# Mutating a minibinder against an ATP-dependent zinc protease

The target is an ATP-dependent zinc protease, or possibly one domain of it.

Target sequence: MTQSNTLGWYEWVSLPELGLPAIKAKVDTGARTSCLHTYRVEPFNRDGEPWIRFHVHPLQHNSDTSICCEAKVKEQRQVRDSGGHTTLRYVIETTISLGTLLHQVEITLTARDDMQFRMLLGRTSIPRGCVVDPHRSRLMSGKPASKKKSKKAES

Starting binder: NKQMEDALKKIIDKLESLGYKVKVLGVEEENDYEYGEYELYYVVILQLIRDGRVRYAAAFIFILQ

Predicted structure:
Amino acid sequence: MTQSNTLGWYEWVSLPELGLPAIKAKVDTGARTSCLHTYRVEPFNRDGEPWIRFHVHPLQHNSDTSICCEAKVKEQRQVRDSGGHTTLRYVIETTISLGTLLHQVEITLTARDDMQFRMLLGRTSIPRGCVVDPHRSRLMSGKPASKKKSKKAES
Amino acid sequence: NKQMEDALKKIIDKLESLGYKVKVLGVEEENDYEYGEYELYYVVILQLIRDGRVRYAAAFIFILQ
Repeated sequence: MTQSNTLGWYEWVSLPELGLPAIKAKVDTGARTSCLHTYRVEPFNRDGEPWIRFHVHPLQHNSDTSICCEAKVKEQRQVRDSGGHTTLRYVIETTISLGTLLHQVEITLTARDDMQFRMLLGRTSIPRGCVVDPHRSRLMSGKPASKKKSKKAES
Repeated sequence: NKQMEDALKKIIDKLESLGYKVKVLGVEEENDYEYGEYELYYVVILQLIRDGRVRYAAAFIFILQ
């Protein structure tokens, strides 16, 4: 109860439809849309619809662990980076699981290799009624998960 | 870490008894600084395979005391 609506400044989140059971996400209230660091990005067509295959390193310091993901492309969006360059980035829609939260979110895909966190959690991924504690971490994701396929479990 | 390895073995044994092949994709020790203390924990990422296909993915976070 005490942590059901409070996020720490970072959380371990799950993206179950992408087969990503855990990825460390920094809460970035300065951003509207969540962002996921990806590599080996390969657009393709499936049944006449645009899809994208991409790879993710879900662990912060271990590049040997890689998960191959596929998602339907929602759109492509022009995004200006911190260096002033405009890039075209893919946007996907997928389910985020975070503690007891489970909802659809938009995520932009980026190839930036200087991201300290592999995922940034933007405002549209934070449900109404949630707050962020900038002094604590893993407040929501640190609770025991009841399902093995979606989130962390404690032994 | 012996404690984490023992807990992981029990989890894998249970999943295998349910008919899954378990693939350990990675293990990472995390050591985060928060409020003047380091928090130490492990993150383990698994894939659960049945009928030659990945059916589920799971992660365990093992917090060291």

Nothing here was measured: every structure and every effect on binding is a model's prediction.

## The helix and first strand

Step 1. The binder's helix residue I11 has no lasting contact with the target. Is I11H tolerated without loss of affinity?

Prediction: Yes, affinity is about unchanged. Histidine finds no partner either, although the binder repositions. The starting design remains the parent, the best design so far.

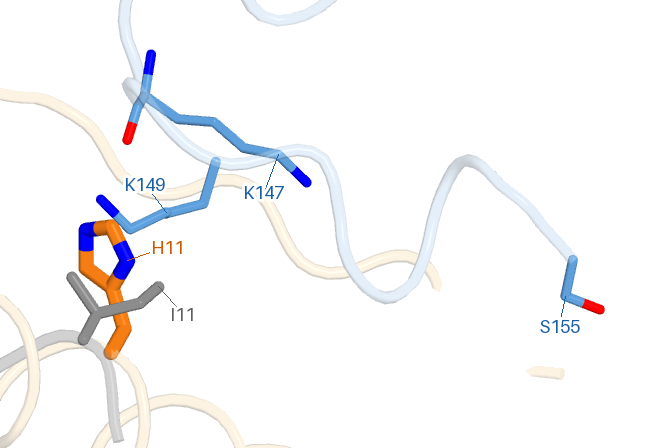
I11H near target K147, K149 and S155, with old side chains gray, new ones orange and target residues blue. These views use one predicted model apiece and draw its polar contacts as dashes; only those that persist from model to model count as bonds in the text.

Step 2. Binder L25 rests against target I67 and hydrogen-bonds through its backbone to target T65. Does L25I leave the target more firmly bound?

Prediction: No, about as firmly, so the parent stays. Isoleucine keeps both interactions and also leans on T65. A backbone bond probably depends little on this swap.

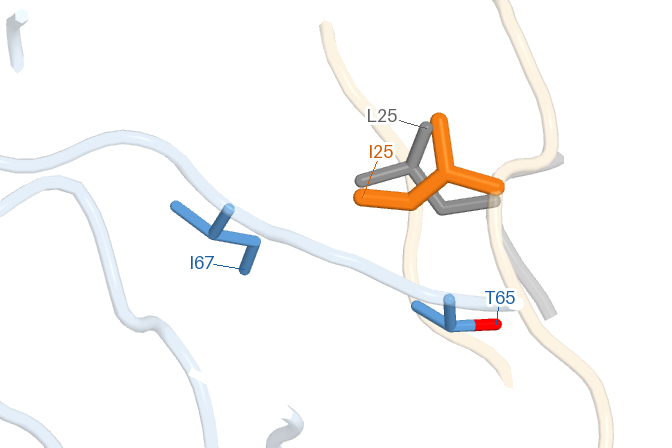
L25I beside target T65 and I67.

## The loop and its flanking strands

Step 3. Binder Y35, in a loop, lies against target H135 and R136, while binder Y38 has no regular partner. Is binding diminished in Y35D+Y38D?

Prediction: No, it is enhanced, and this becomes the parent. Neither aspartate makes a persistent contact, but binder D32 gains a hydrogen bond to target S137. Negative charge may suit the arginine-rich surface nearby, though neither mutation is tested alone.

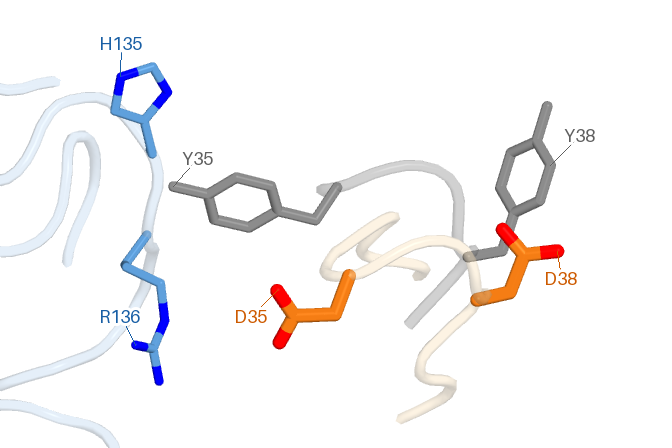
Y35D+Y38D with target H135 and R136.

Step 4. Binder E28 lies along target L59, Q60 and H61, hydrogen-bonding to the backbone of Q60, H61 and N62. Binder A58 grazes target P21, and binder I61 meets target W12 and E154. Does E28T+A58Q+I61H retain, exceed or fall short of the parent's binding?

Prediction: It falls short and is dropped. The binder shifts, with T28 keeping only L59 and the Q60 bond, Q58 reaching target P21 and A22, and H61 losing contact. The three effects cannot be separated.

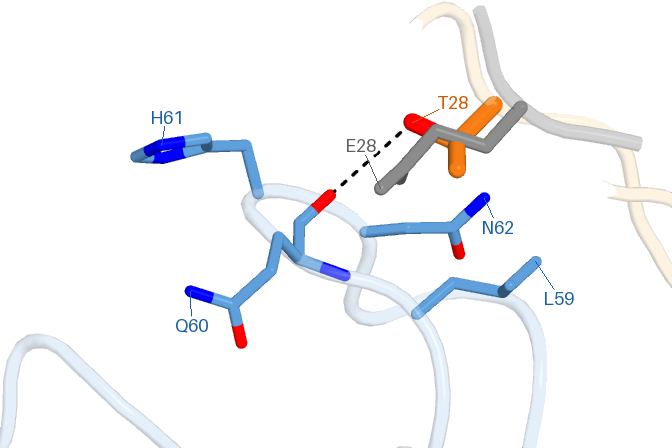
E28T beside target L59, Q60, H61 and N62.

Step 5. Binder E34 touches target R136 and hydrogen-bonds to target S137, while E28 and I61 sit as before. Would you expect E28S+E34D+I61H to destabilise the complex?

Prediction: No, stability likely stays similar, and the parent stands. In a shifted arrangement, S28 keeps only target L59, D34 forms a salt bridge with target K143, and binder H61 meets target W12 and P144. These gains may offset the lost hydrogen bonds.

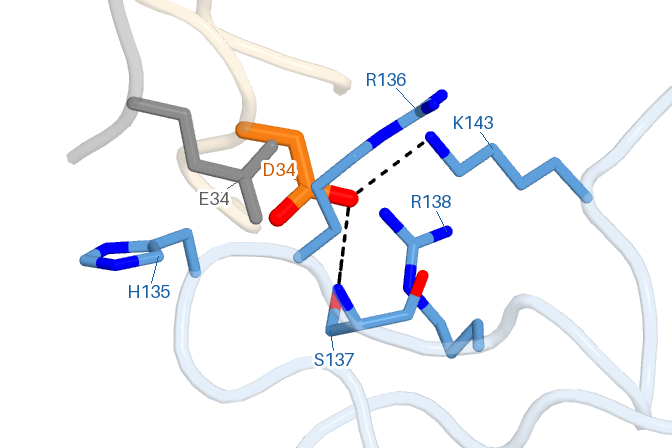
E34D among target H135, R136, S137, R138 and K143.

Step 6. Binder E30 touches target W12 and pairs with target K24. Binder Y41 hydrogen-bonds to target Y10 and W12 and lies against W12 and R138. Is E30L+Y41E tolerated without loss of affinity?

Prediction: No, affinity falls sharply, and the pair is discarded. L30 touches target W12 and Q60, but E41 only brushes W12 and R138, and the binder moves. Losing tyrosine's ring and hydroxyl is a plausible cause, though L30 may contribute.

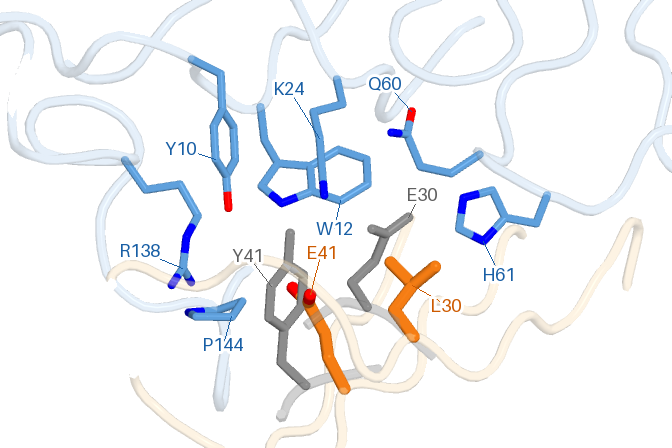
E30L+Y41E around target Y10, W12, K24 and R138.

Step 7. Binder Q3 makes no lasting contact, and E30 still meets target W12 and K24. Does Q3E+E30Y hold the target more firmly than the parent does?

Prediction: No, about as firmly, so neither is kept. E3 stays unengaged. Y30 lies against target W12 and Q60 and bonds to the Q60 backbone, while binder D32 picks up the K24 salt bridge, perhaps evening the trade.

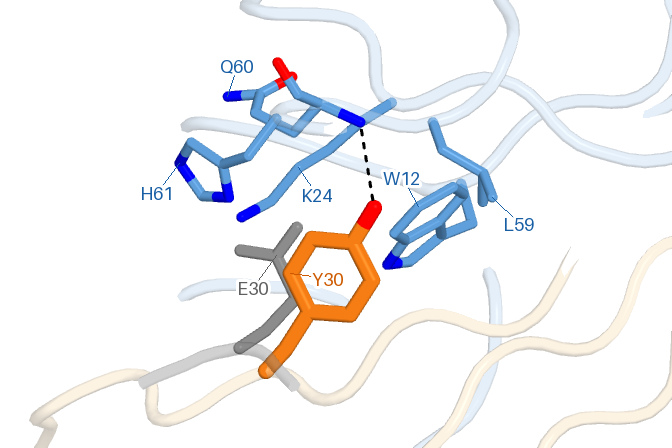
E30Y with target W12, K24 and Q60.

## The third strand and its neighbours

Step 8. Binder R53, on the third strand, does not engage the target. Is binding diminished in R53K?

Prediction: No, it is enhanced, giving a new parent. Lysine makes no contact either, but the binder resettles, with Y56 gaining target P21 and I45 trading P21 for target T65. The contacts do not explain the improvement.

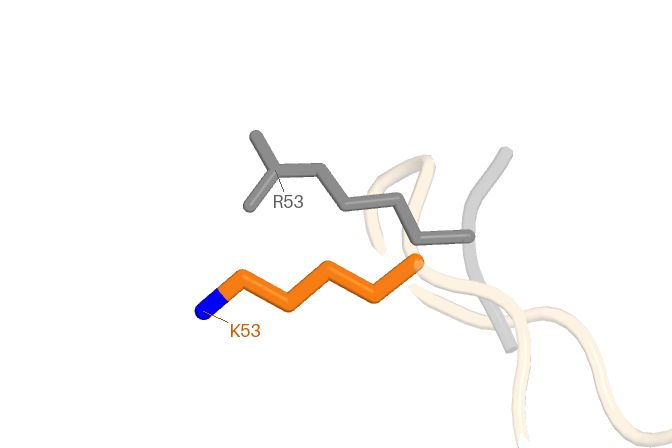
R53K, with no target residue close enough to draw.

Step 9. Binder F62 rests on target P144. Does F62Y retain, exceed or fall short of the parent's binding?

Prediction: It roughly retains it and is not adopted. Tyrosine adds contact with target K143 and K149 and a hydrogen bond to target R138. Binder Y41 loses its own R138 bond, which may cancel the gain.

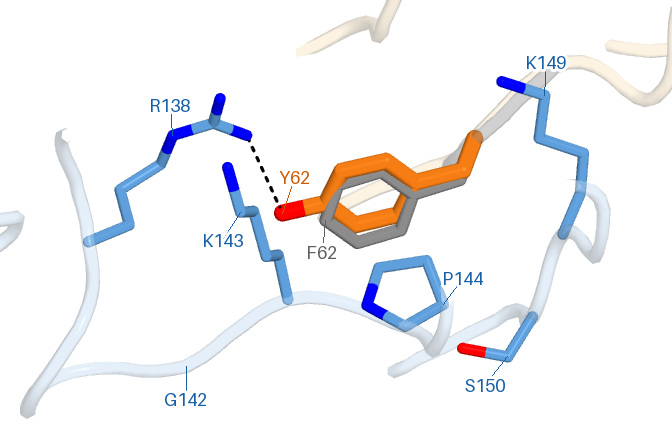
F62Y near target R138, K143, P144 and K149.

Step 10. Binder E30 meets target W12 and K24, binder N31 has no partner, and F62 touches target P144. Would you expect E30Y+N31R+F62Y to destabilise the complex?

Prediction: No, the complex is likely stabilised, and this becomes the parent. Y30 spans target W12, K24 and Q60, bonding to the Q60 backbone. Y62 lies against target K143 and P144 and pairs backbones with target S150, while R31 stays free. Neither tyrosine helped in earlier steps, so the benefit may need the combination.

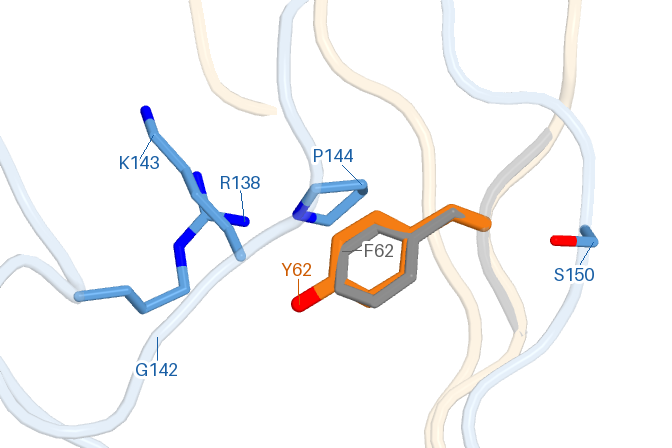
F62Y with target K143, P144 and S150.

Step 11. Binder E28 holds the target's L59–N62 loop, and Y62 meets target K143, P144 and S150. Is E28F+Y62H tolerated without loss of affinity?

Prediction: No, much affinity is lost, and the parent stays. F28 touches target L59 and Q60, but its ring cannot hydrogen-bond. H62 keeps only P144, and binder F60 and L64 lose contacts with the target's tail. Weakening two sites together may explain the large drop.

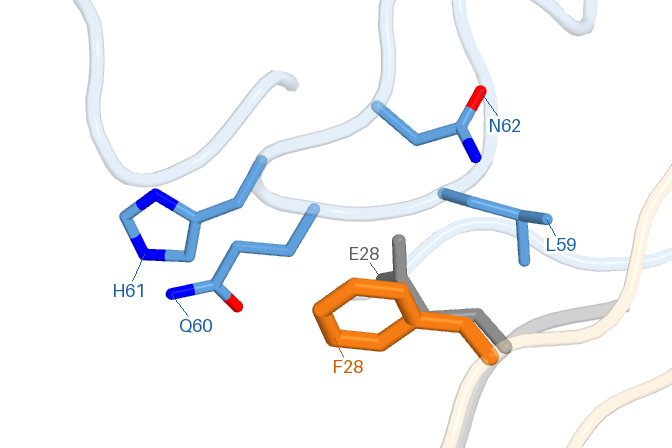
E28F against target L59, Q60, H61 and N62.

## Around the target's Q60 and R136 loops

Step 12. Binder Y30 covers target W12, K24 and Q60, and binder D35 now forms a salt bridge with target R136. Does Y30W+D35Q leave the target more firmly bound?

Prediction: No, less firmly, so it is set aside. W30 extends to target H61 but loses the Q60 hydrogen bond, and neutral Q35 merely touches R136. Extra bulk apparently fails to replace these polar links.

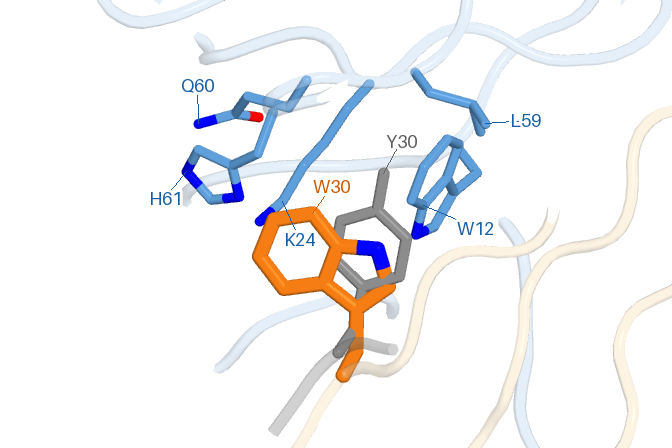
Y30W beside target W12, K24, Q60 and H61.

Step 13. Binder Y30 and Y41 both contact target W12. Binder E34 hydrogen-bonds to target S137 and pairs with target R138 and K143. Is binding diminished in Y30N+E34W+Y41L?

Prediction: Yes, and the parent is kept. N30 touches W12 and bonds to target K24, but W34 keeps only target R136, and L41 only R138. The lost salt bridges and tyrosine bonds could all contribute.

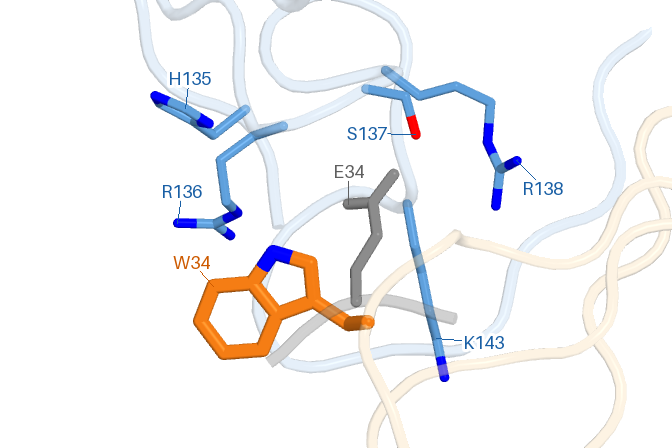
E34W near target R136, S137, R138 and K143.

Step 14. Binder E28 bonds to the target's Q60–N62 backbone, and binder L64 lies against target K148 and K149. Does E28F+L64F retain, exceed or fall short of the parent's binding?

Prediction: It falls short and is not kept. F28 touches target L59, Q60 and H61 without hydrogen bonds, and F64 leaves the lysines for target P144. Phenylalanine may suit this polar loop poorly, though it is never tested alone.

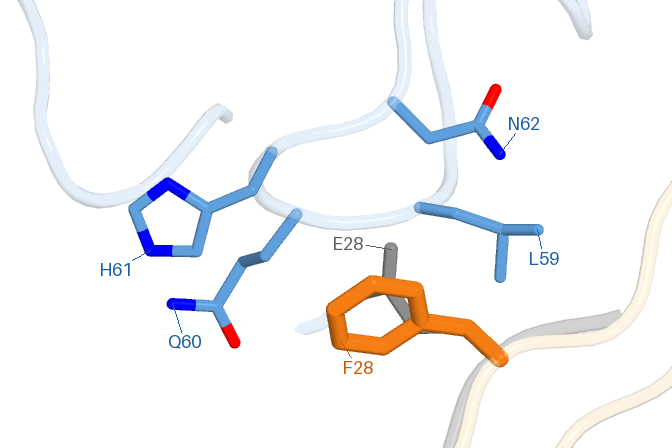
E28F alongside target L59, Q60, H61 and N62.

## The outer strands

Step 15. Binder A59 only skims target K152, A153 and E154. Would you expect A59L to destabilise the complex?

Prediction: No, stability likely stays similar, and the parent stands. Leucine makes no lasting contact, suggesting that this side chain now contributes little.

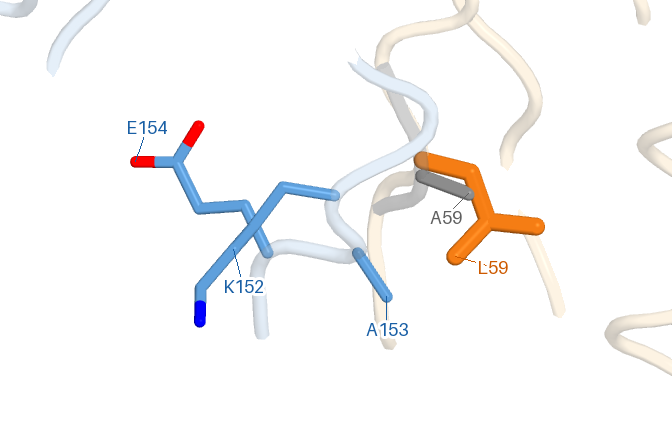
A59L near target K152, A153 and E154.

Step 16. Binder L25 bonds through its backbone to target T65, binder R55 has no partner, and binder Y56 touches target P21 and I67. Is L25M+R55K+Y56H tolerated without loss of affinity?

Prediction: Yes, with affinity about unchanged, so the parent remains. M25 keeps the backbone bond, K55 stays free, and H56 meets the same residues. A smaller ring seems sufficient there.

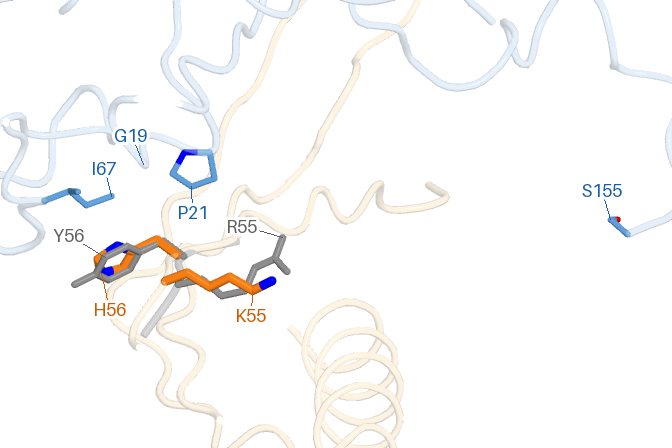
R55K+Y56H with target G19, P21, I67 and S155.

Step 17. Binder E28 still lies along the target's L59–N62 loop, bonding to its backbone. Does E28Q hold the target more firmly than the parent does?

Prediction: No, about as firmly, and it is not adopted. Glutamine keeps only L59 and a hydrogen bond to N62, so neither glutamate's charge nor its full network appears essential.

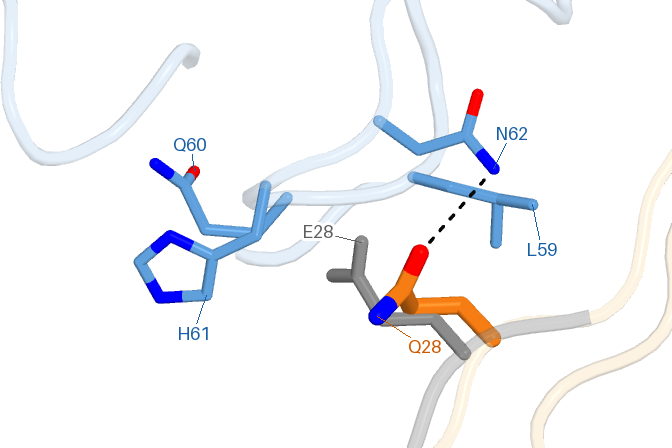
E28Q beside target L59, Q60, H61 and N62.

## The whole interface

The best design comes from step 10 and carries E30Y+N31R+Y35D+Y38D+R53K+F62Y. Its interface is modelled with confidence, and it is predicted to bind far better than the starting design.

Final binder: NKQMEDALKKIIDKLESLGYKVKVLGVEEYRDYEDGEDELYYVVILQLIRDGKVRYAAAFIYILQ

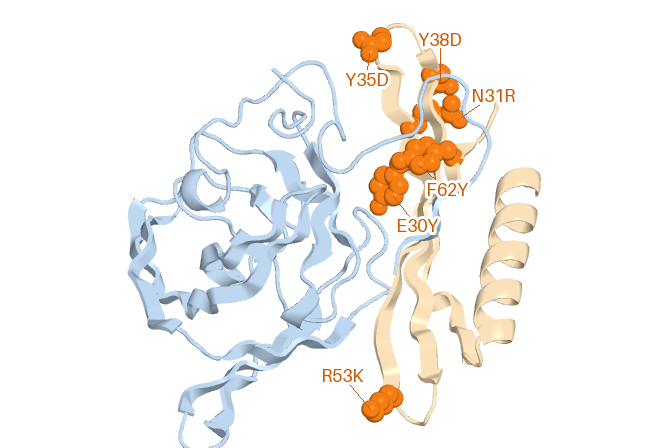
The final complex, with the target pale blue, the binder pale orange and the changed side chains as orange spheres.

The predictions favor aromatic and nonpolar side chains around target W12, supplied by binder Y30, Y41, V43 and F60, with Y41 also hydrogen-bonding to target Y10 and W12. They favor acidic residues at binder positions 32, 34, 35 and 39, facing target R136, R138 and K143. Binder position 28 appears to suit a polar residue, such as glutamate or glutamine, beside the target's Q60 loop. Binder A58, F60 and Y62 pair backbones with the target's tail, and the Y62 ring rests against target K143 and P144. Binder positions 25 and 59 look permissive.

The changes to avoid are replacing Y41, neutralising the acids at 34 and 35, and trading hydrogen bonds for bulk at 28 or 30. Each appears only alongside other mutations, so its individual cost remains an inference.